# Shaping an antibody to fit a DUF559 protein

An arginine stands out on a loop of the target, a bacterial DUF559 domain-containing protein: the starting antibody Fv meets it with packing, a salt bridge and a backbone hydrogen bond. All structures and binding outcomes here are computed, not measured.

Target sequence: MRYGFVATAYTFSTMRPRARDMRGAPTPTEALLWGALRRGQLGVRFLRQVVLGRFIADFYAPSARLAVEVDGPVHAGRRAYDRQRDAALAARGVRTLRIEAWRVERELAAVVAGIRGALGT

Starting design: VH: QVQLVQSGAEVKKPGSSVKVSCKASGGNFKDLDIHWVRQAPGQGLEWMGGIDINYNTADYNQRFKGRVTITADESTSTAYMELSSLRSEDTAVYYCARSEEHYQDDDYFDYWGQGTLVTVSS VL: DIVMTQTPLSLSVTPGQPASISCRSSQSLLVFEDFYLLHWYLQKPGQSPQLLIYFASKRFSGVPDRFSGSGSGTDFTLKISRVEAEDVGVYYCMQSFQTPLTFGQGTKLEIK

Predicted structure:
């Protein structure tokens, strides 16, 4: 089998499954934000669907070490996981900016301004 | 078999345009990025731009801004590069090259077309 | 733009001897800890370029194990442990860290 278990196989294997094949399709909201992030529009390059250790970030700017996550509806169990993930990445020098999906849909300009501010820090 | 087949050589006059085609086979075209790279005689490689087929979005080297247009037709699995306002220094071999999306969304070129010579002379 | 600088620009090697080509980027190509967006291509005489090494150190399918890549940050090296006649051509490094994608100037490998 050319494809193994995604998270485990990626960290212990040279196999590189396709990003889209190993997780759900990008949401319309992620596509909308990508339109504002691509082509270095904010002064740095963002990459999509980036593996950061055992985690996958929606967007990541390597030069700023900034991960940007678009969160759907909040779930109580996911908050603990998200805090642990964000702390693990922070211990390795990666900041995480979490943005609710509805803000991308309704106030994209403010979201982009917030990301630009985070890139400045 | 993965294959990129390009259109044939062209001789053009300064000020005209050229459109080079690149037909992909042996894979899923929608999963590809198609890039265009040129090589002037005796010179190195220069990236011109690329198109993400799935998102139907193109990105260009600013050096060519306003002169290069990259498009794709999913029904024929064919990408196109059009270069306008041709000059003698645009004489080069034009390659298409493909990448597939991987973890970390990387653009290394696993397969290349055979190249298309475009000669611009008066 | 990220500038990619190759050295040497030309290399003459006796068959069976090792060869080493350096590529330096004007900024770090590190994504996260273990991935560098640096790739190596070989253009044999009269042919299209072909992929040799991706992510600085991973050999593409069908590439002989005498080819190896190494390096980190801004400094990368392609090594051929024993040069063969079929290795003749021009070697290019390329960064995919940001657009525009940029290549080194090329290193011409010849057999002496």
């Amino acid at each position: 089998m050319r494809y193994g278990f995604v998270a485990t196989a990626y960290t212990f294997s040279t196999m590189r499954p396709r990003a889209r094949d190993m997780r759900g399709a990008p949401t319309p909201t992620e596509a909308l934000l990508w339109g504002a992030l691509r082509r270095g529009q904010l002064g740095v390059r963002f990459l999509r669907q980036v593996v950061l250790g055992r985690f996958i970030a929606d967007f990541y700017a390597p030069s700023a070490r900034l991960a940007v996550e678009v969160d759907g509806p909040v779930h109580a169990g996911r908050r603990a996981y998200d805090r642990q993930r964000d702390a693990a990445l922070a211990a390795r020098g990666v900041r995480t900016l979490r943005i609710e999906a509805w803000r991308v849909e309704r106030e994209l300009a403010a979201v982009v301004a917030g990301i630009r501010g985070a890139l400045g820090t | 078999q993965v294959q990129l087949v390009q259109s044939g050589a062209e001789v053009k006059k300064p000020g005209s345009s050229v459109k080079v085609s690149c037909k992909a086979s042996g894979g899923n075209f929608k999963d590809l990025d198609i890039h265009w790279v040129r090589q002037a005689p005796g010179q190195g490689l220069e990236w011109m731009g690329g198109i993400d087929i799935n998102y139907n979005t193109a990105d260009y080297n600013q050096r060519f801004k306003g002169r290069v247009t990259i498009t794709a037709d999913e029904s024929t699995s064919t990408a196109y590069m059009e270069l306008s306002s041709l000059r003698s220094e645009d004489t080069a071999v034009y390659y298409c090259a493909r990448s597939e999306e991987h973890y970390q969304d990387d653009d290394y070129f696993d397969y290349w077309g055979q190249g298309t010579l475009v000669t611009v002379s008066s | 733009d990220i500038v990619m600088t190759q050295t040497p620009l030309s290399l003459s090697v006796t068959p069976g001897q090792p060869a080493s080509i350096s590529c330096r980027s004007s900024q770090s190509l590190l994504v996260f800890e273990d991935f560098y967006l640096l790739h190596w291509y070989l253009q044999k005489p009269g042919q299209s370029p072909q992929l040799l090494i991706y992510f600085a150190s991973k050999r593409f399918s069908g590439v002989p194990d005498r080819f190896s890549g190494s390096g980190s940050g801004t400094d990368f090296t392609l090594k051929i442990s024993r040069v063969e006649a079929e290795d003749v051509g021009v070697y290019y490094c390329m960064q995919s860290f940001q657009t525009p994608l940029t290549f080194g100037q090329g290193t011409k490998l010849e057999i002496k």

That arginine is R39. Antibody residues are marked HC (heavy chain) or LC (light chain) and numbered sequentially along each chain; unmarked residues are the target's. Each variant is built on the current lead and compared with it.

## CDR-H3 and CDR-L1

HC Y103 rests against V6, Y10, M22 and V51, while LC F35 has no lasting contact. Would you expect HC Y103D + LC F35R to destabilise the complex?

No, the complex is predicted to be stabilised, and this variant becomes the current lead. In a shifted pose, HC D103 forms a backbone hydrogen bond with R23, LC R35 grazes V50, and HC D105 loses its salt bridge to R48. The contacts do not clearly explain the gain.

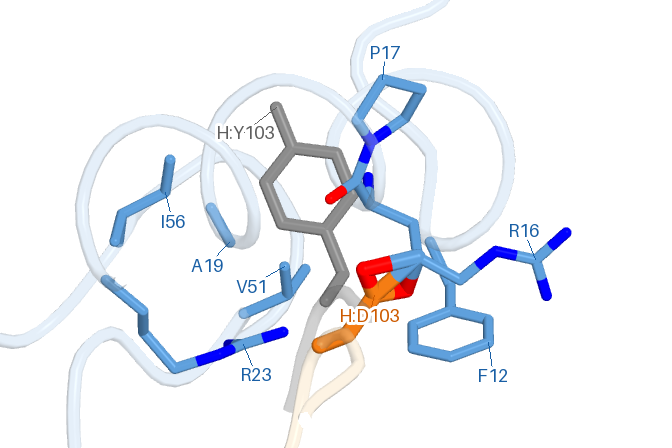
HC Y103D near R16, R23 and V51, with the old side chain gray, the new one orange and target residues blue. These views use one predicted model apiece and draw its polar contacts as dashes; a bond that most other predictions lack is treated as absent in the text.

HC E101 pairs with R48, LC R35 grazes V50, and LC K58 has no steady partner. Does HC E101D + LC R35M + LC K58N retain, exceed or fall short of the current lead's binding?

It is predicted to retain it, so the lead stays. The shorter acid still reaches R48, which may explain the tie. LC M35 meets F12, and LC N58 remains unengaged.

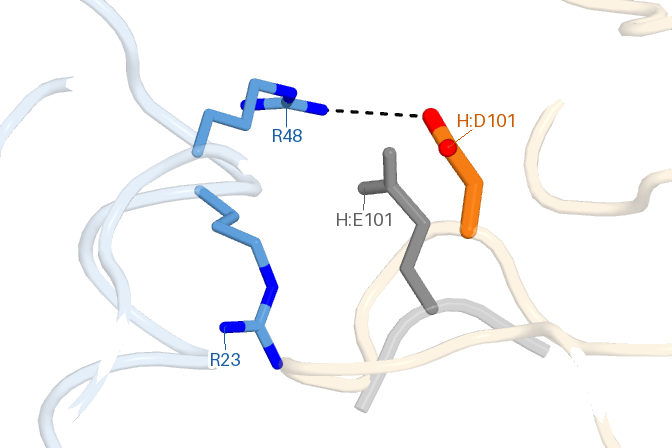
HC E101D beside R23 and R48.

## CDR-H2 and the R39 loop

HC T57 only brushes R39, as LC R35 does V50. With HC T57I + LC R35M, does the binder hold on any differently?

Yes, it is modelled to hold on better, and both swaps carry forward. HC I57 lies against R38, R39 and Q41, HC D59 regains a salt bridge to R39, and LC M35 has no lasting contact. Isoleucine plausibly suits the hydrocarbon stems of the arginines, though neither swap is tested alone.

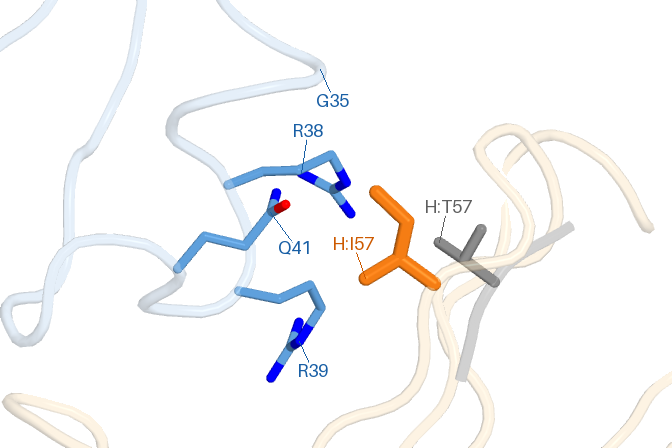
HC T57I beside R38, R39 and Q41.

## CDR-H3 and the light-chain contacts

HC D103 makes a backbone hydrogen bond with R23. Would you expect HC D103Y to destabilise the complex?

No, computed stability stays about the same, and the lead keeps aspartate. Tyrosine preserves the bond and adds packing with A19 and Q49. A backbone bond needs no particular side chain, which may explain the tolerance here.

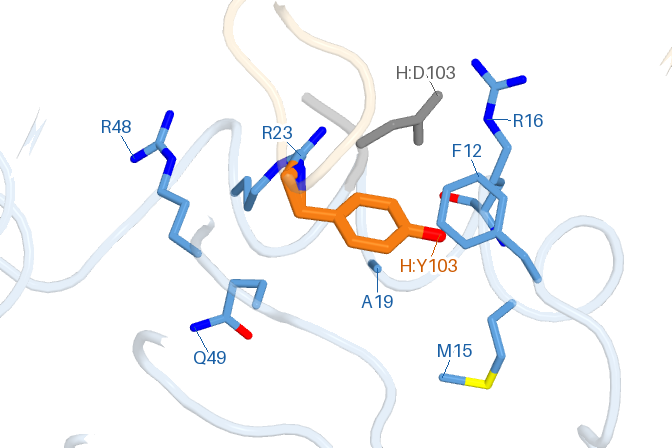
HC D103Y near A19, R23 and Q49, with the old binder laid onto the new pose.

HC D103 bonds with R23, and HC D106 skims R45. LC F32 nestles among L52, G53, L89, R92 and V94, with a backbone hydrogen bond to R65. Does HC D103E + HC D106W + LC F32I retain, exceed or fall short of the lead's binding?

It falls far short in the prediction and is dropped. HC E103 pairs with R20 and HC W106 covers L47 and V50, but LC I32 keeps only L52. Losing the ring from this largely hydrophobic pocket is a likely cause, although the other swaps may contribute.

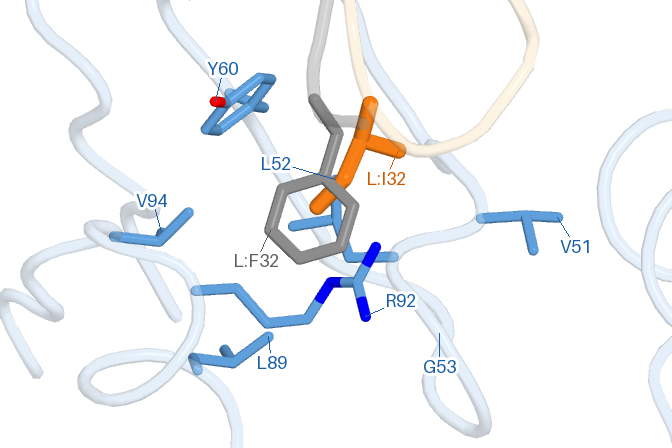
LC F32I among L52, L89, R92 and V94.

In the current lead, HC E101 forms a salt bridge with R38. Does HC E101N change the binder's hold?

Yes, the predicted hold improves, making this the current lead. HC N101 only brushes R23 and R38, but the pose moves. HC D103 trades its R23 bond for a salt bridge to R38 and a backbone bond to R48, while HC Q104 reaches L47. Removing one acid may let its neighbours settle more favourably.

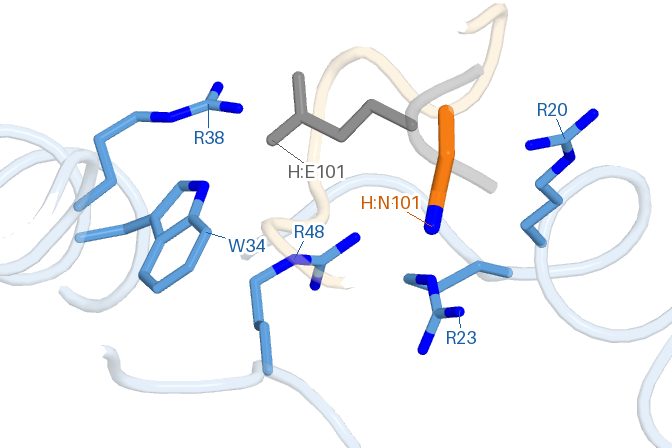
HC E101N near R23, R38 and R48.

LC F97 lies against P62 and S63, and LC L101 grazes R45. Would you expect LC F97I + LC L101W to destabilise the complex?

Yes, it is predicted to be destabilised, so the lead stands. LC I97 keeps only P62, and the tryptophan still just grazes R45. As the pose shifts, HC D103 loses its R38 salt bridge and R48 backbone bond. New bonds elsewhere apparently fail to compensate.

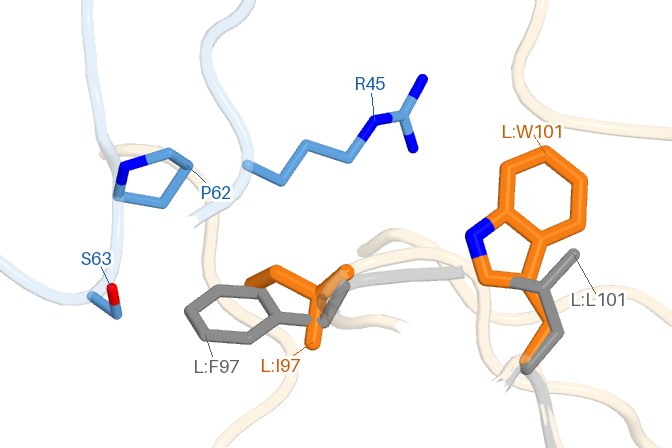
LC F97I + LC L101W beside R45, P62 and S63.

HC N101 lightly touches R23 and R38, and LC K58 skims P17. HC Q104 contacts R23 and L47 and hydrogen-bonds to the R48 backbone. Does HC N101E + HC Q104D + LC K58N retain, exceed or fall short of the lead's binding?

Its computed binding falls short, and it is set aside. HC E101 takes over the R38 salt bridge from HC D103, HC D104 pairs with R16 and bonds backbone to backbone with R48, and LC N58 is unengaged. Undoing the helpful HC E101N swap probably accounts for some of the loss.

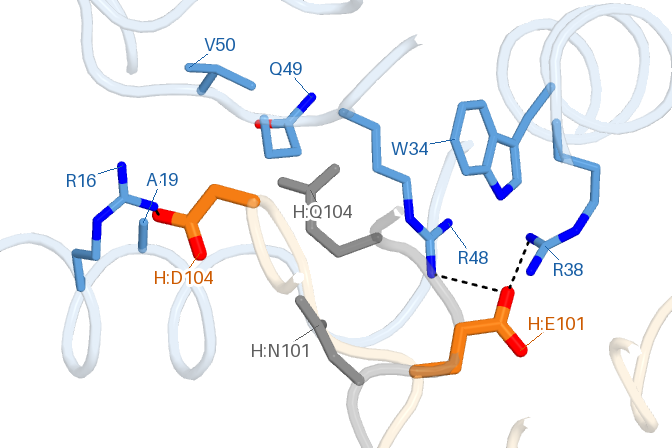
HC N101E + HC Q104D near R16, R38 and R48, with the old binder laid onto the new pose.

## Around R38, R39 and L47

HC D52 sits against R38 and forms a salt bridge with it. With HC D52W, does the binder hold on any differently?

Yes, its modelled hold weakens, so aspartate stays. Tryptophan contacts G35, R38 and R39 but cannot pair with a charge, and in the altered pose HC Y55 loses its packing with W34 and G35. Both lost charge and added bulk probably matter.

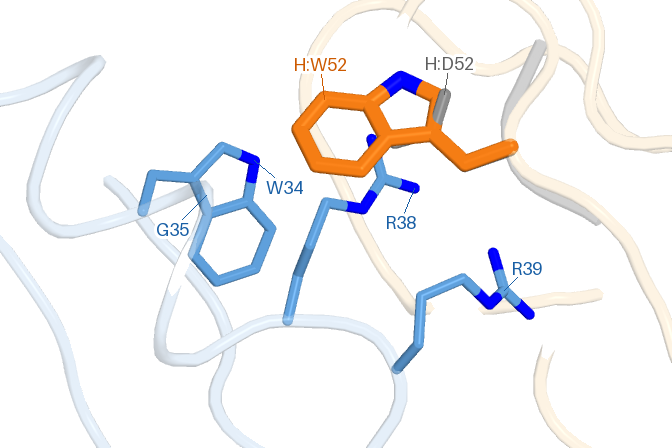
HC D52W near W34, G35, R38 and R39, with the old binder laid onto the new pose.

HC I57 leans on R39, and HC D107 bridges R39 and R45. LC V31 contacts L47 and Y60, with a backbone bond to the latter. Would you expect HC I57L + HC D107T + LC V31A to destabilise the complex?

Yes, predicted stability drops, and the lead is unchanged. In a shifted pose, HC L57 contacts R38, R39 and Q41, but HC T107 forms no salt bridges. LC A31 keeps its backbone bond while exchanging its former packing for P62. The missing acid, the smaller hydrophobic group, or both could be responsible.

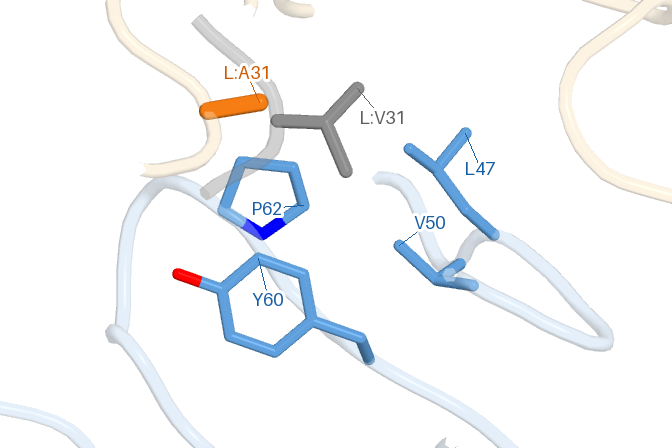
LC V31A beside L47, Y60 and P62.

HC I57 contacts R39, while HC Q104 meets R23, L47 and the R48 backbone. Does HC I57V + HC Q104N retain, exceed or fall short of the lead's binding?

It is expected to retain it, and the lead stays. The pose adjusts, with valine against R39 and Q41 and asparagine just brushing L47 and R48. Valine seems a fair substitute for isoleucine, but the contacts do not explain why the shorter amide is tolerated.

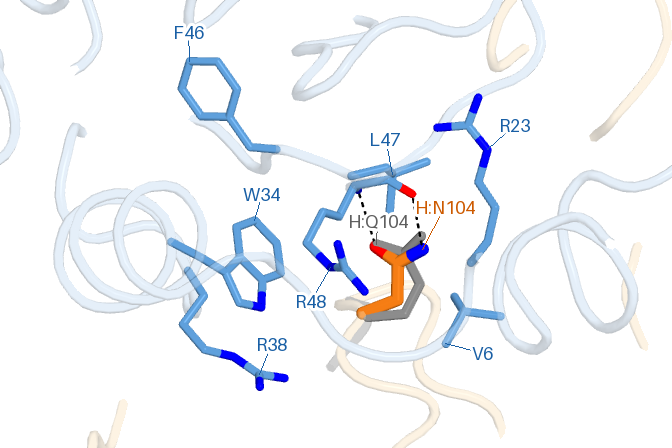
HC Q104N near R23, L47 and R48.

## Along the R48–L52 strand

HC H102 has no steady partner, and HC Y108 rests on R20. HC D103 forms salt bridges with R38 and R48, plus a backbone bond to R48. Does HC H102G + HC D103P + HC Y108K change the binder's hold?

Yes, it is predicted to hold on better and becomes the current lead. HC G102 grazes R48, HC P103 sits against Q49, and HC K108 makes no lasting contact. In the new pose, HC Q104 bonds backbone to backbone with R48 and meets V50, while HC Y55 bonds to the A31 backbone. Flexible glycine beside rigid proline may fit the loop to the strand, though no single swap can be credited.

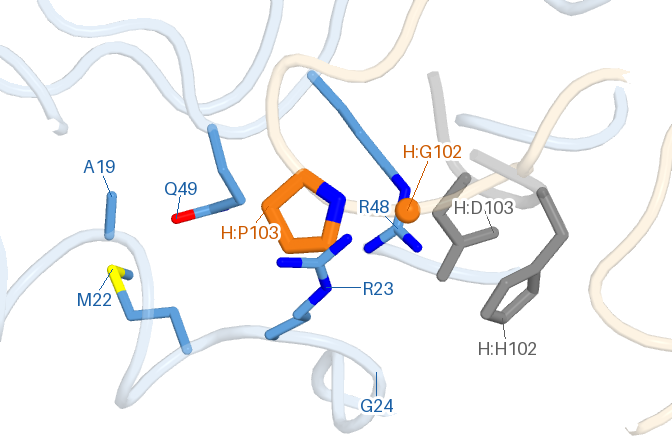
HC H102G + HC D103P near R23, R48 and Q49, with the old binder laid onto the new pose.

HC D52 contacts R39 and pairs with R38, while HC P103 touches Q49. Would you expect HC D52E + HC P103H to destabilise the complex?

Yes, the modelled complex is greatly destabilised, and neither swap is kept. The pose shifts, HC E52 bonds to W34 and R48 instead, and histidine only skims R48 and Q49. HC D33 loses its salt bridges to R38 and R39, and HC Y55 its bond to A31. Disruption of this network is a plausible cause, and either swap could trigger it.

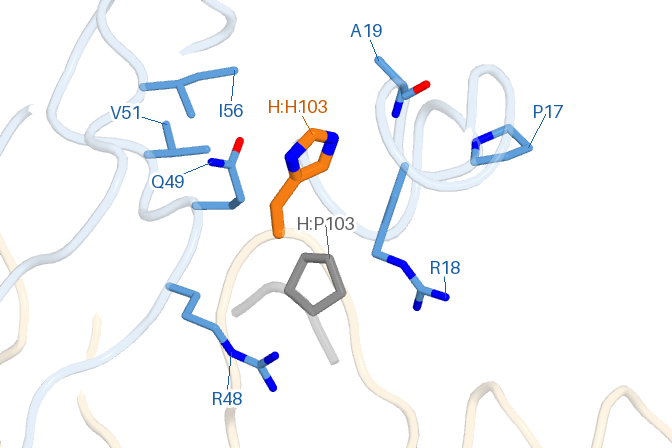
HC P103H near R48, Q49 and V51.

HC N101 has a backbone bond to R48, and LC F32 occupies the pocket around L52, L89 and V94. Does HC N101D + LC F32H retain, exceed or fall short of the lead's binding?

It is predicted to fall far short and is discarded. No reliable binding arrangement emerges, so its contacts are unknown. Polar histidine may suit the pocket poorly, but the added acid could also contribute.

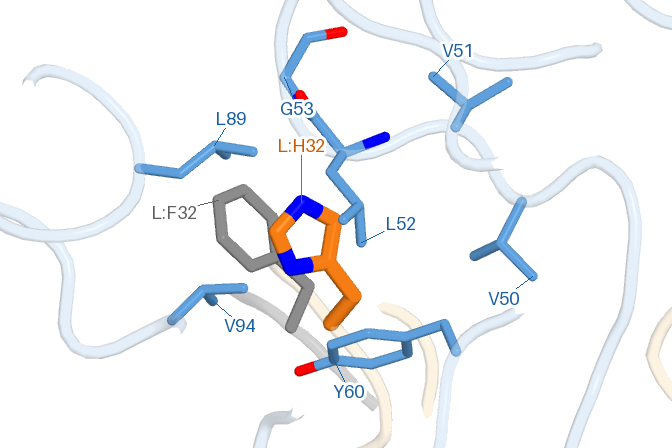
LC F32H near L52, L89 and V94, with the variant laid onto the earlier design's pose.

HC P103 touches Q49, while HC Q104 lies against V50 and V51 and bonds backbone to backbone with R48. With HC P103D + HC Q104G, does the binder hold on any differently?

Not really; the computed hold is similar, and the lead stays. In a shifted pose, aspartate contacts Q49 and pairs with R48, while glycine keeps the backbone bond. The new salt bridge may offset the lost packing.

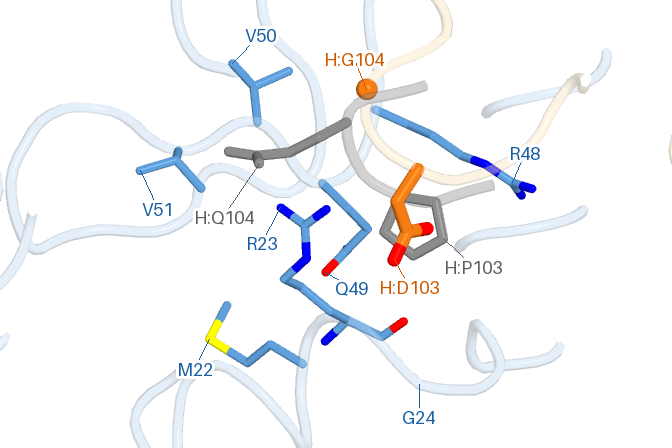
HC P103D + HC Q104G beside R48, Q49, V50 and V51.

## The whole interface

The best design overall carries HC T57I + HC E101N + HC H102G + HC Y103P + HC Y108K + LC F35M. Its predicted binding is far better than the start's, and its interface is modelled with confidence.

Final design: VH: QVQLVQSGAEVKKPGSSVKVSCKASGGNFKDLDIHWVRQAPGQGLEWMGGIDINYNIADYNQRFKGRVTITADESTSTAYMELSSLRSEDTAVYYCARSENGPQDDDKFDYWGQGTLVTVSS VL: DIVMTQTPLSLSVTPGQPASISCRSSQSLLVFEDMYLLHWYLQKPGQSPQLLIYFASKRFSGVPDRFSGSGSGTDFTLKISRVEAEDVGVYYCMQSFQTPLTFGQGTKLEIK

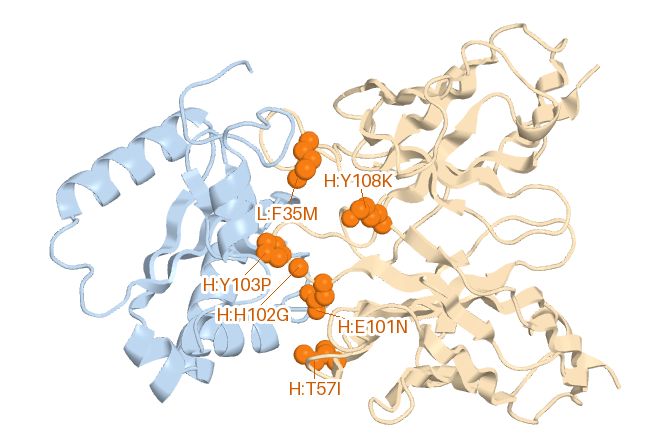
The final complex, with the target pale blue, the binder pale orange and side chains that differ from the start as orange spheres.

The predictions favour well-placed aspartates facing the target's arginines: HC D33, D52 and D59 around R38 and R39, and HC D106 and D107 at R45. Beside them, aromatic HC Y55 covers W34 and G35, and a branched hydrophobic residue suits HC 57.

Along the R48 strand, they favour backbone hydrogen bonding, with neutral asparagine at HC 101. HC 103 and 104 accept several side chains, so loop fit seems to matter more there than extra charge.

On the light chain, they favour phenylalanine in the pocket at LC 32, supported by LC V31 against L47 and Y60, LC E33 paired with R92, and LC F97 against P62 and S63.

The predictions argue against bulk at HC 52 and an acid at HC 101. Less directly, because the evidence comes from combined swaps, they also discourage replacing LC F32, shrinking LC V31 or LC F97, lengthening HC D52 and neutralising HC D107.